# Changing a nanobody against an HTH arsR-type domain-containing protein

The target was a bacterial HTH arsR-type domain-containing protein.

Target sequence: MESPLHRFKAEFFKALGHPVRLAILDALREGEMSVGRLAEELGLEQPSISQQLSVLRQRGFVETRKEGTSIYYRTADPKVYAFLDLGRAIFERQLKTQSDLLSELQESSPQS

Starting nanobody, numbered sequentially along the chain: QVQLQESGGGLVQPGGSLRLSCAASGFTLRYFYMSWVRQAPGEGREWVSSITPGDGSTYYADSVKGRFTIARDNVKNTLYLLMDSLKSDDTAVYYCARSFDFFMRPETTYWGQGTQVTVSS

Computed backbone of the complex, before any changes:
């Protein structure tokens, strides 16, 4: 039987293990934004942004504020950024030893 | 709509310098991993340099470290590659790429059309 804490940790990391959701959180770092603003900033369609925001909200990473007919999203707890920044630092240190792997991963580029 | 427009390529002698530009529209550049990737004739693509979203940490392939500088201008929404001490081995088409992740997986990456850099005596 998996402990409730282990399950919580697993779901926490799964929510952050998605590039579009990480980009949404980074966009919200400096303040709240509507779905339309996030779509514009990230160059994505609003339904796609709404889907990712729903996942983030369900998992407690973002919350909403309603003002008139507009809904604004903000990061629920800014401590998530300290966590993400530390993870990035660890990951980027390791990347210096894997530059050849990066080149191989890009062989499927669309331009010839 | 999302667009990347590279410019600044050309013919240069060994030891020369060039500055490449990549004007971005339809998205805000600083929220993405932005990269330069080059492809020499008959070769696969080679990663050159990347800049991270947010704090703008920079990374370089060993073959260009110390000679190339990646930079971004968040006001102009433009990515740059300053290339110094150019060598014939630097001859390639240089592509600007926007990605949601550092490894530039195909499903998360948008590519520009490229600009030719030719280094010859």
């Amino acid at each position: 039987m998996e402990s409730p804490l282990h399950r919580f940790k697993a779901e926490f990391f799964k929510a952050l293990g998605h590039p579009v959701r990480l980009a949404i959180l980074d966009a919200l770092r400096e303040g709240e934004m509507s779905v339309g603003r996030l779509a514009e900033e990230l160059g994505l369609e609003q339904p796609s942004i709404s889907q990712q925001l729903s996942v983030l909200r369900q998992r407690g990473f973002v919350e909403t504020r309603k003002e008139g007919t507009s809904i604004y999203y903000r990061t629920a707890d800014p401590k998530v950024y300290a966590f993400l920044d530390l993870g990035r630092a660890i990951f980027e240190r390791q990347l210096k030893t894997q530059s050849d792997l990066l080149s191989e991963l890009q062989e499927s580029s669309p331009q010839s | 709509q999302v667009q990347l427009q590279e410019s600044g390529g050309g013919l240069v002698q060994p030891g020369g310098s060039l500055r490449l530009s990549c004007a971005a529209s339809g998205f805000t550049l600083r929220y993405f991993y932005m990269s330069w990737v080059r492809q020499a004739p008959g070769e696969g693509r080679e990663w050159v340099s990347s800049i991270t979203p947010g704090d703008g940490s920079t990374y370089y392939a060993d073959s260009v470290k110390g000679r190339f500088t990646i930079a971004r201008d968040n006001v102009k929404n433009t990515l740059y590659l300053l290339m110094d001490s150019l060598k014939s081995d630097d001859t390639a088409v240089y592509y600007c790429a926007r990605s949601f992740d550092f490894f530039m997986r195909p499903e998360t990456t948008y590519w520009g059309q490229g600009t030719q850099v030719t280094v010859s005596s």

All structures and shifts in binding described here were predicted by computer, not measured.

## Round 1: G54I

Against the starting design, G54I was predicted to make the nanobody a better binder. Glycine 54 in CDR2 had no lasting contact, whereas isoleucine lay against target D26 and R29. Charged side chains also have carbon stems, and covering these probably supplied the gain. This variant became the reference, the best design so far and the basis for further changes.

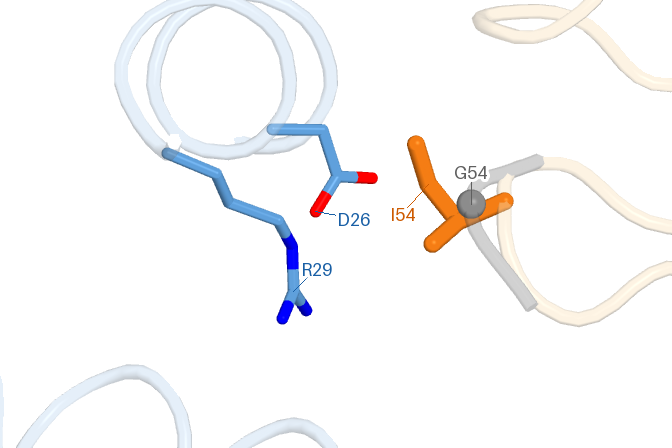
G54I beside target D26 and R29, with the old side chain gray, the new one orange and the target residues blue. Dashes in these pictures mark polar contacts in a single prediction; the description keeps to bonds found in a majority of the models.

## Round 2: F100P+M104F

The F100P+M104F variant was expected to bind far less tightly than the reference and was dropped. In CDR3, F100 had covered target P19, V20, A23 and L44, while M104 only grazed target L102 and Q106. The variant could not be placed reliably on the target. Taking an aromatic ring off that hydrophobic patch was a plausible cause, though neither change was tested alone.

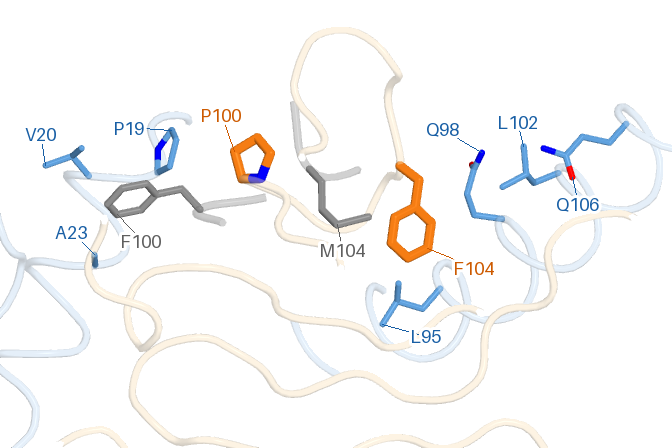
F100P+M104F with target P19, V20, A23, L95, Q98, L102 and Q106.

## Round 3: D55Q+Y59D

Applied to the reference, D55Q+Y59D yielded a looser modelled binder. Binder D55 had skimmed target R88, and Q55 hydrogen-bonded to target D85. However, Y59 had rested on target L95 and K96, and D59 hardly reached K96. Binder F103 also left target L102. The new hydrogen bond apparently did not repay the lost nonpolar contact.

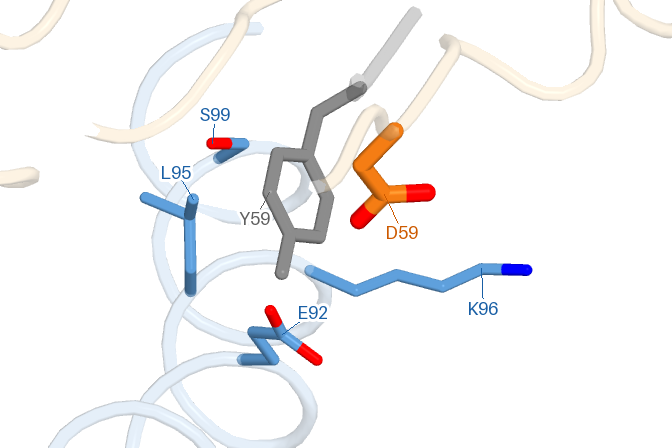
Y59D with target E92, L95, K96 and S99.

## Round 4: R30A

R30A was a large loss for predicted binding. R30 in CDR1 had formed a salt bridge with target E30, which alanine had neither the charge nor the reach to replace. No dependable bound structure emerged. Since this change came alone, it pointed to the arginine, and probably its salt bridge, as an anchor.

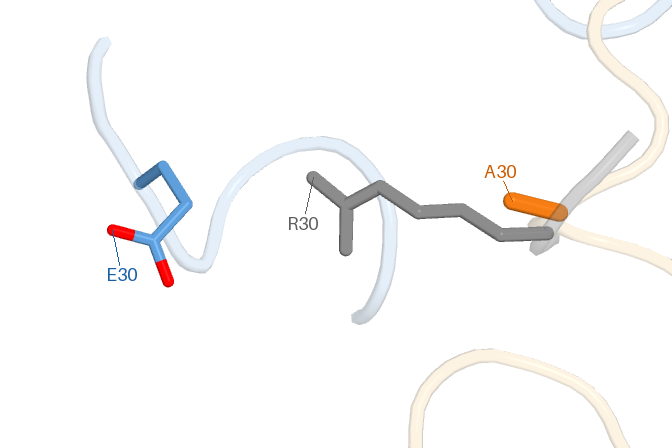
R30A next to target E30.

## Round 5: F100M+F103P

Compared with the reference, F100M+F103P was predicted to leave a poorer binder. M100 kept target P19 and V20 but gave up A23 and L44. P103 met target L105 in place of Q98 and L102, and binder D101 picked up target P19. Methionine seemed to cover the patch less fully than a ring, although proline may also have distorted CDR3.

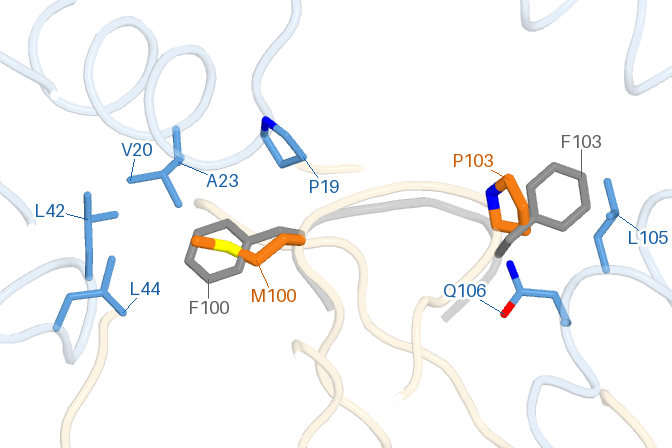
F100M+F103P with target P19, V20, A23, L42, L44, L105 and Q106.

## Round 6: Y31W

Taken alone, Y31W was expected to bind about as tightly as the reference, so tyrosine stayed. In CDR1, both rings lay across target D26, A27, E41 and L42. Tryptophan added a hydrogen bond to E41, and binder F102 and F103 gained target F91 while F103 lost Q98. Tyrosine presumably already covered most of the useful surface.

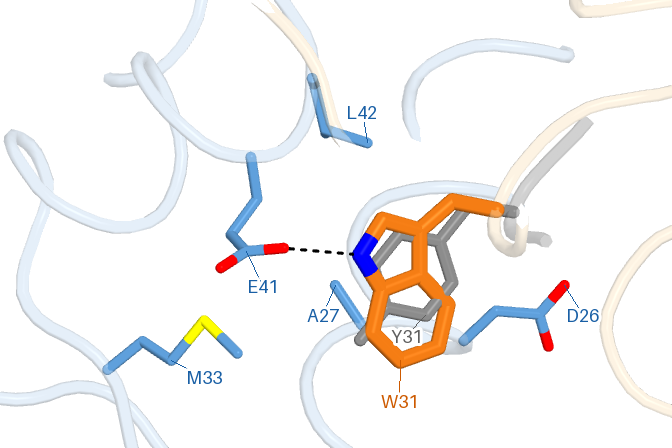
Y31W among target D26, A27, M33, E41 and L42.

## Round 7: I54L

I54L yielded a binder computed to be about equivalent to the reference, and it was not adopted. Leucine leaned on target D26 and R29 just as isoleucine had. Between these equally sized nonpolar side chains, the position of the branch seemed to matter little.

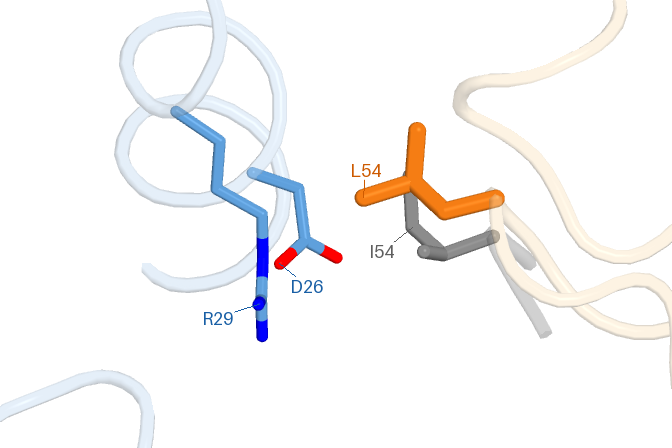
I54L beside target D26 and R29.

## Round 8: L29I+T108Y

L29I+T108Y was a predicted gain for binding, and both changes entered the reference. Binder position 29 stayed off the target with either residue. T108 in CDR3 had also been unengaged, but Y108 reached target P19 and V20, joining binder F100 on that hydrophobic patch. Meanwhile binder F103 lost target L102. The tyrosine was the likelier contributor, although an indirect effect of L29I could not be excluded.

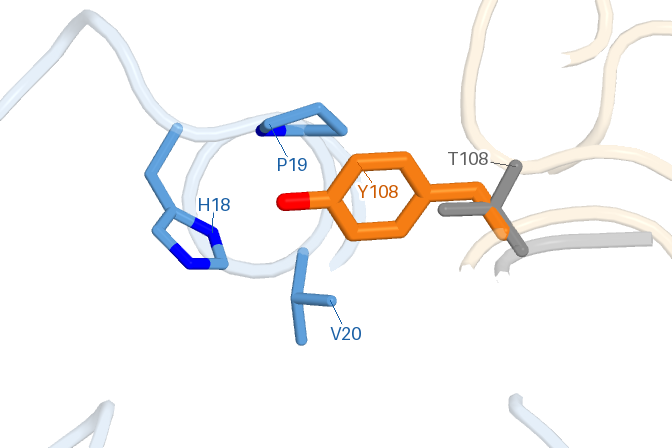
T108Y with target H18, P19 and V20.

## Round 9: F32L+Y108I

Against the reference, F32L+Y108I was predicted to leave binding about unchanged, and neither change was kept. Binder F32 had sat against target L42, whereas L32 only brushed E41 and L42. I108 held target P19 but not V20. A new hydrogen bond from binder R98 to the backbone of target L42 may have offset the thinner contact.

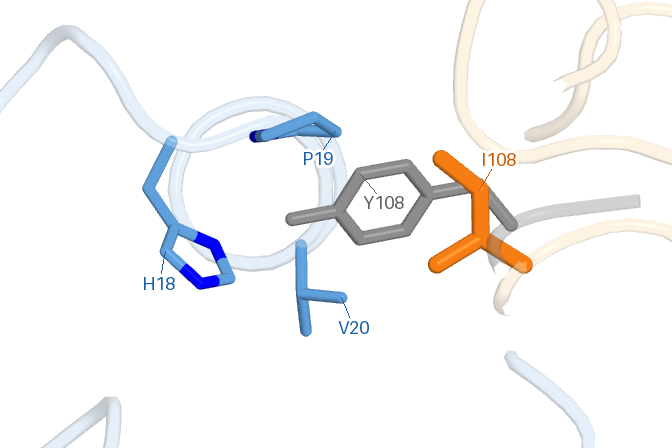
Y108I with target H18, P19 and V20.

## Round 10: I54R+D55G

The I54R+D55G variant was expected to bind more tightly and became the reference. R54 preserved isoleucine's contact with target D26 and R29, adding salt bridges to target D26 and E30 and a hydrogen bond to the D26 backbone. G55 gave up a marginal contact with target R88, and binder F103 regained target F91.

Arginine's long stem and positive tip appeared to suit this acidic spot despite the like charge of target R29 nearby. Removing the binder's neighbouring aspartate may have helped too.

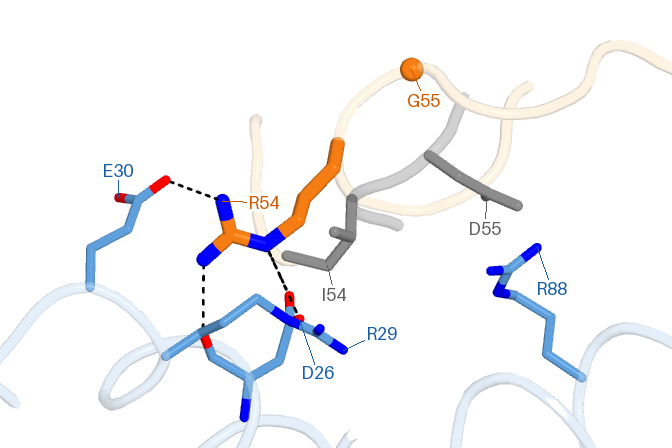
I54R+D55G with target D26, R29, E30 and R88.

## Round 11: R54G+Y108T

R54G+Y108T yielded a far looser modelled binder. Both positions returned to their starting residues, and neither engaged the target. Gone were the interactions of R54 with target D26, R29 and E30, and of Y108 with target P19 and V20. L29I and D55G were still present, so the result supported the value of R54 and Y108 as a pair without separating them.

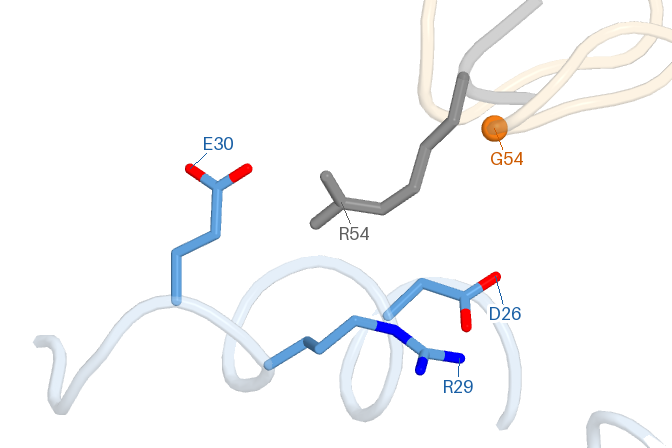
R54G beside target D26, R29 and E30.

## Round 12: M104F+E107D

M104F+E107D was a large loss for computed binding. Binder M104 had no persistent contact in this reference, nor did either residue at 107. F104 settled on target L95, while binder F102 lost L95 and gained target L22, and Y108 came off target P19 and V20. The extra ring may have rearranged CDR3 at the expense of existing contacts, though E107D could also have altered the loop.

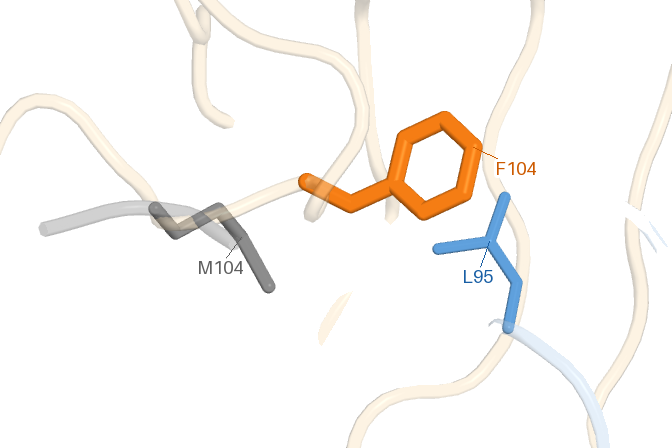
M104F near target L95, with the old binder laid onto the new pose.

## Round 13: Y31S

Against the reference, Y31S was predicted to leave a poorer binder. Serine hydrogen-bonded to target E41 but lost the ring's broad contact with target D26, A27, E41 and L42. Together with Y31W, this suggested that surface coverage mattered more at binder position 31 than a hydrogen bond to E41.

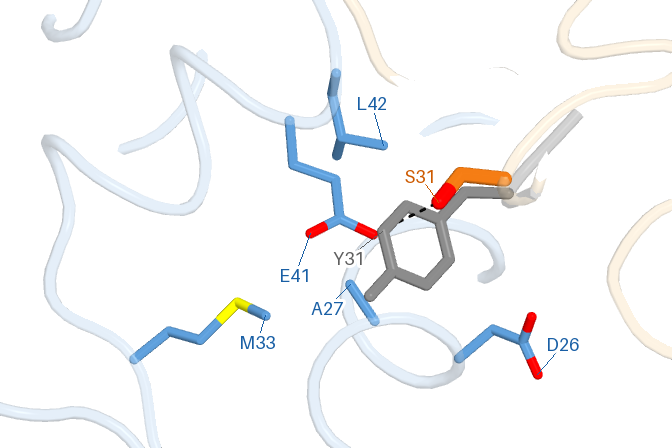
Y31S among target D26, A27, M33, E41 and L42.

## Round 14: Y31H+F103H

The Y31H+F103H variant was expected to bind less tightly than the reference. H31 hydrogen-bonded to target D26 and E41 and still lay against A27, E41 and L42. H103 kept target F91 but lost Q98, and binder R54 lost its bond to the target D26 backbone. Smaller, more polar rings may have suited these sites less well, but either change could have been responsible.

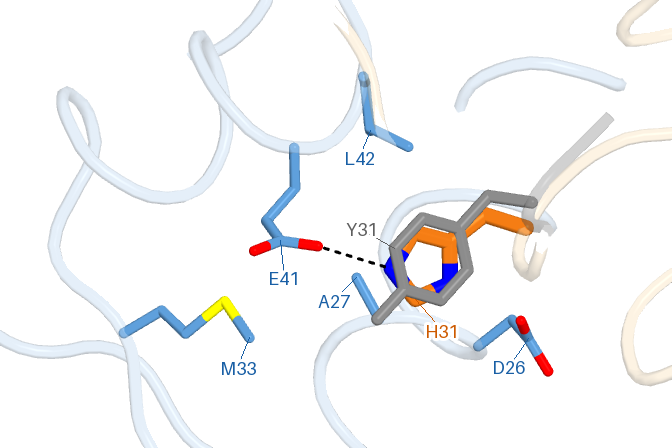
Y31H among target D26, A27, M33, E41 and L42.

## Round 15: F27Y+F103T

F27Y+F103T yielded a much looser predicted binder. Binder F27 had only skirted target E40 through G43, while F103 had rested against target F91 and Q98. With no trustworthy structure for the variant, the cause remained open. Threonine removed an aromatic contact, and the added hydroxyl at 27 might have disturbed the shape of CDR1.

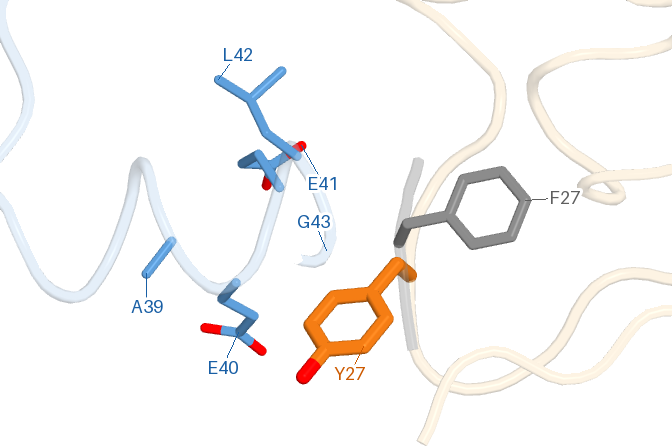
F27Y with target A39, E40, E41, L42 and G43.

## Round 16: G26E+R54N

G26E+R54N was a loss for modelled binding. N54 hydrogen-bonded to target D26 but, being short and neutral, could not reproduce arginine's salt bridges. Binder E26, like the glycine before it, made only glancing contact with target E40 and G43. The missing positive charge was the likelier cause, though an acid near target E40 may have added to the cost.

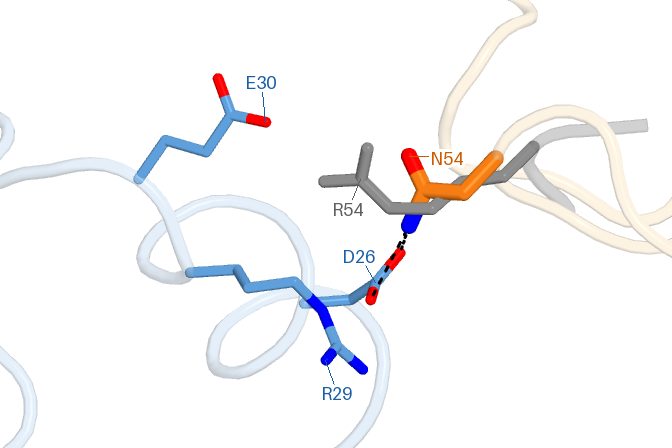
R54N beside target D26, R29 and E30.

## Round 17: R54H+R105V

Compared with the reference, R54H+R105V was predicted to leave a weaker binder. H54 touched only target D26, without salt bridges, and V105 lost the faint contact R105 had made with target P19. Binder Y59 gained a hydrogen bond to target E92, and F103 reached target L101 and L102. These apparently fell short of compensating for the two arginines.

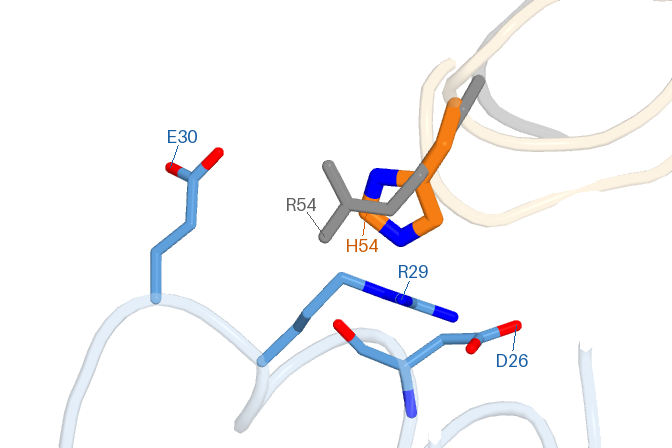
R54H beside target D26, R29 and E30.

## Round 18: R54G+M104F

The R54G+M104F variant was expected to bind less tightly than the reference. G54 lost everything arginine had contributed at target D26, R29 and E30, while F104 found target L102. The nanobody shifted on the target, with its Y108 gaining target H18 and its F103 losing target F91. The result again fitted a preference for arginine at 54, though the second change and the shift clouded that reading.

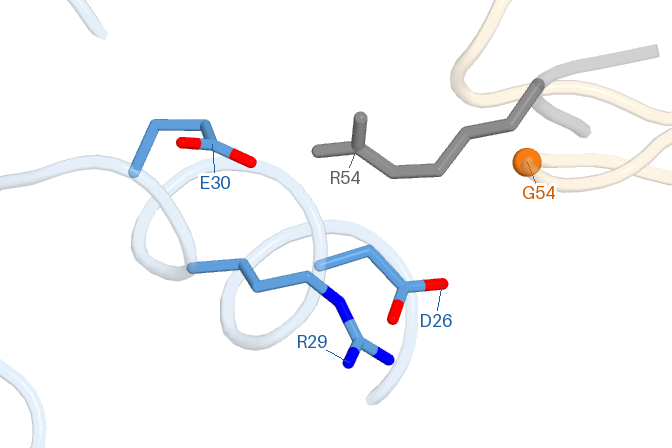
R54G with target D26, R29 and E30.

## The final design and what the target wanted

The best design came from round 10 and was predicted to bind far better than the start, from which it differed by L29I+G54R+D55G+T108Y.

Final sequence: QVQLQESGGGLVQPGGSLRLSCAASGFTIRYFYMSWVRQAPGEGREWVSSITPRGGSTYYADSVKGRFTIARDNVKNTLYLLMDSLKSDDTAVYYCARSFDFFMRPEYTYWGQGTQVTVSS

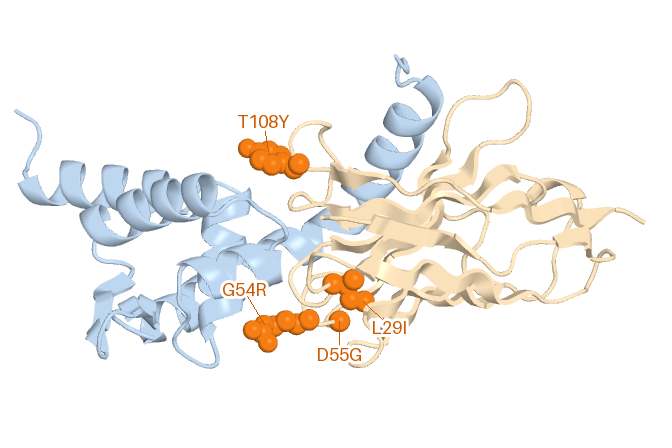
The whole final complex, with the target pale blue, the binder pale orange and the side chains that differ from the start as orange spheres.

The predictions favored arginines at binder positions 30 and 54, facing the acidic area around target D26 and E30. R30 had the most direct support, since replacing it alone was very costly. At 54, isoleucine beat glycine and leucine matched isoleucine, while arginine alongside G55 did best.

They also favored broad side chains over the target's nonpolar surfaces. Tyrosine or tryptophan served at binder position 31, over target A27 and L42, while nearby binder T28 hydrogen-bonded to target E41. Binder F100 and Y108 shared the patch around target P19 and V20, although isoleucine at 108 was tolerated together with leucine at 32. Binder W47, Y59, F102 and F103 lined the helical stretch from target F91 to S103. T28, W47 and F102 were never varied, so their roles rested on modelled contacts alone.

The predictions disfavored removing either arginine or shrinking Y31 to serine. Every variant that replaced Y59, F100 or F103, or introduced F104, also fared worse, though always with a second change present. In general, they favored preserving salt bridges and aromatic coverage over trading either for new hydrogen bonds.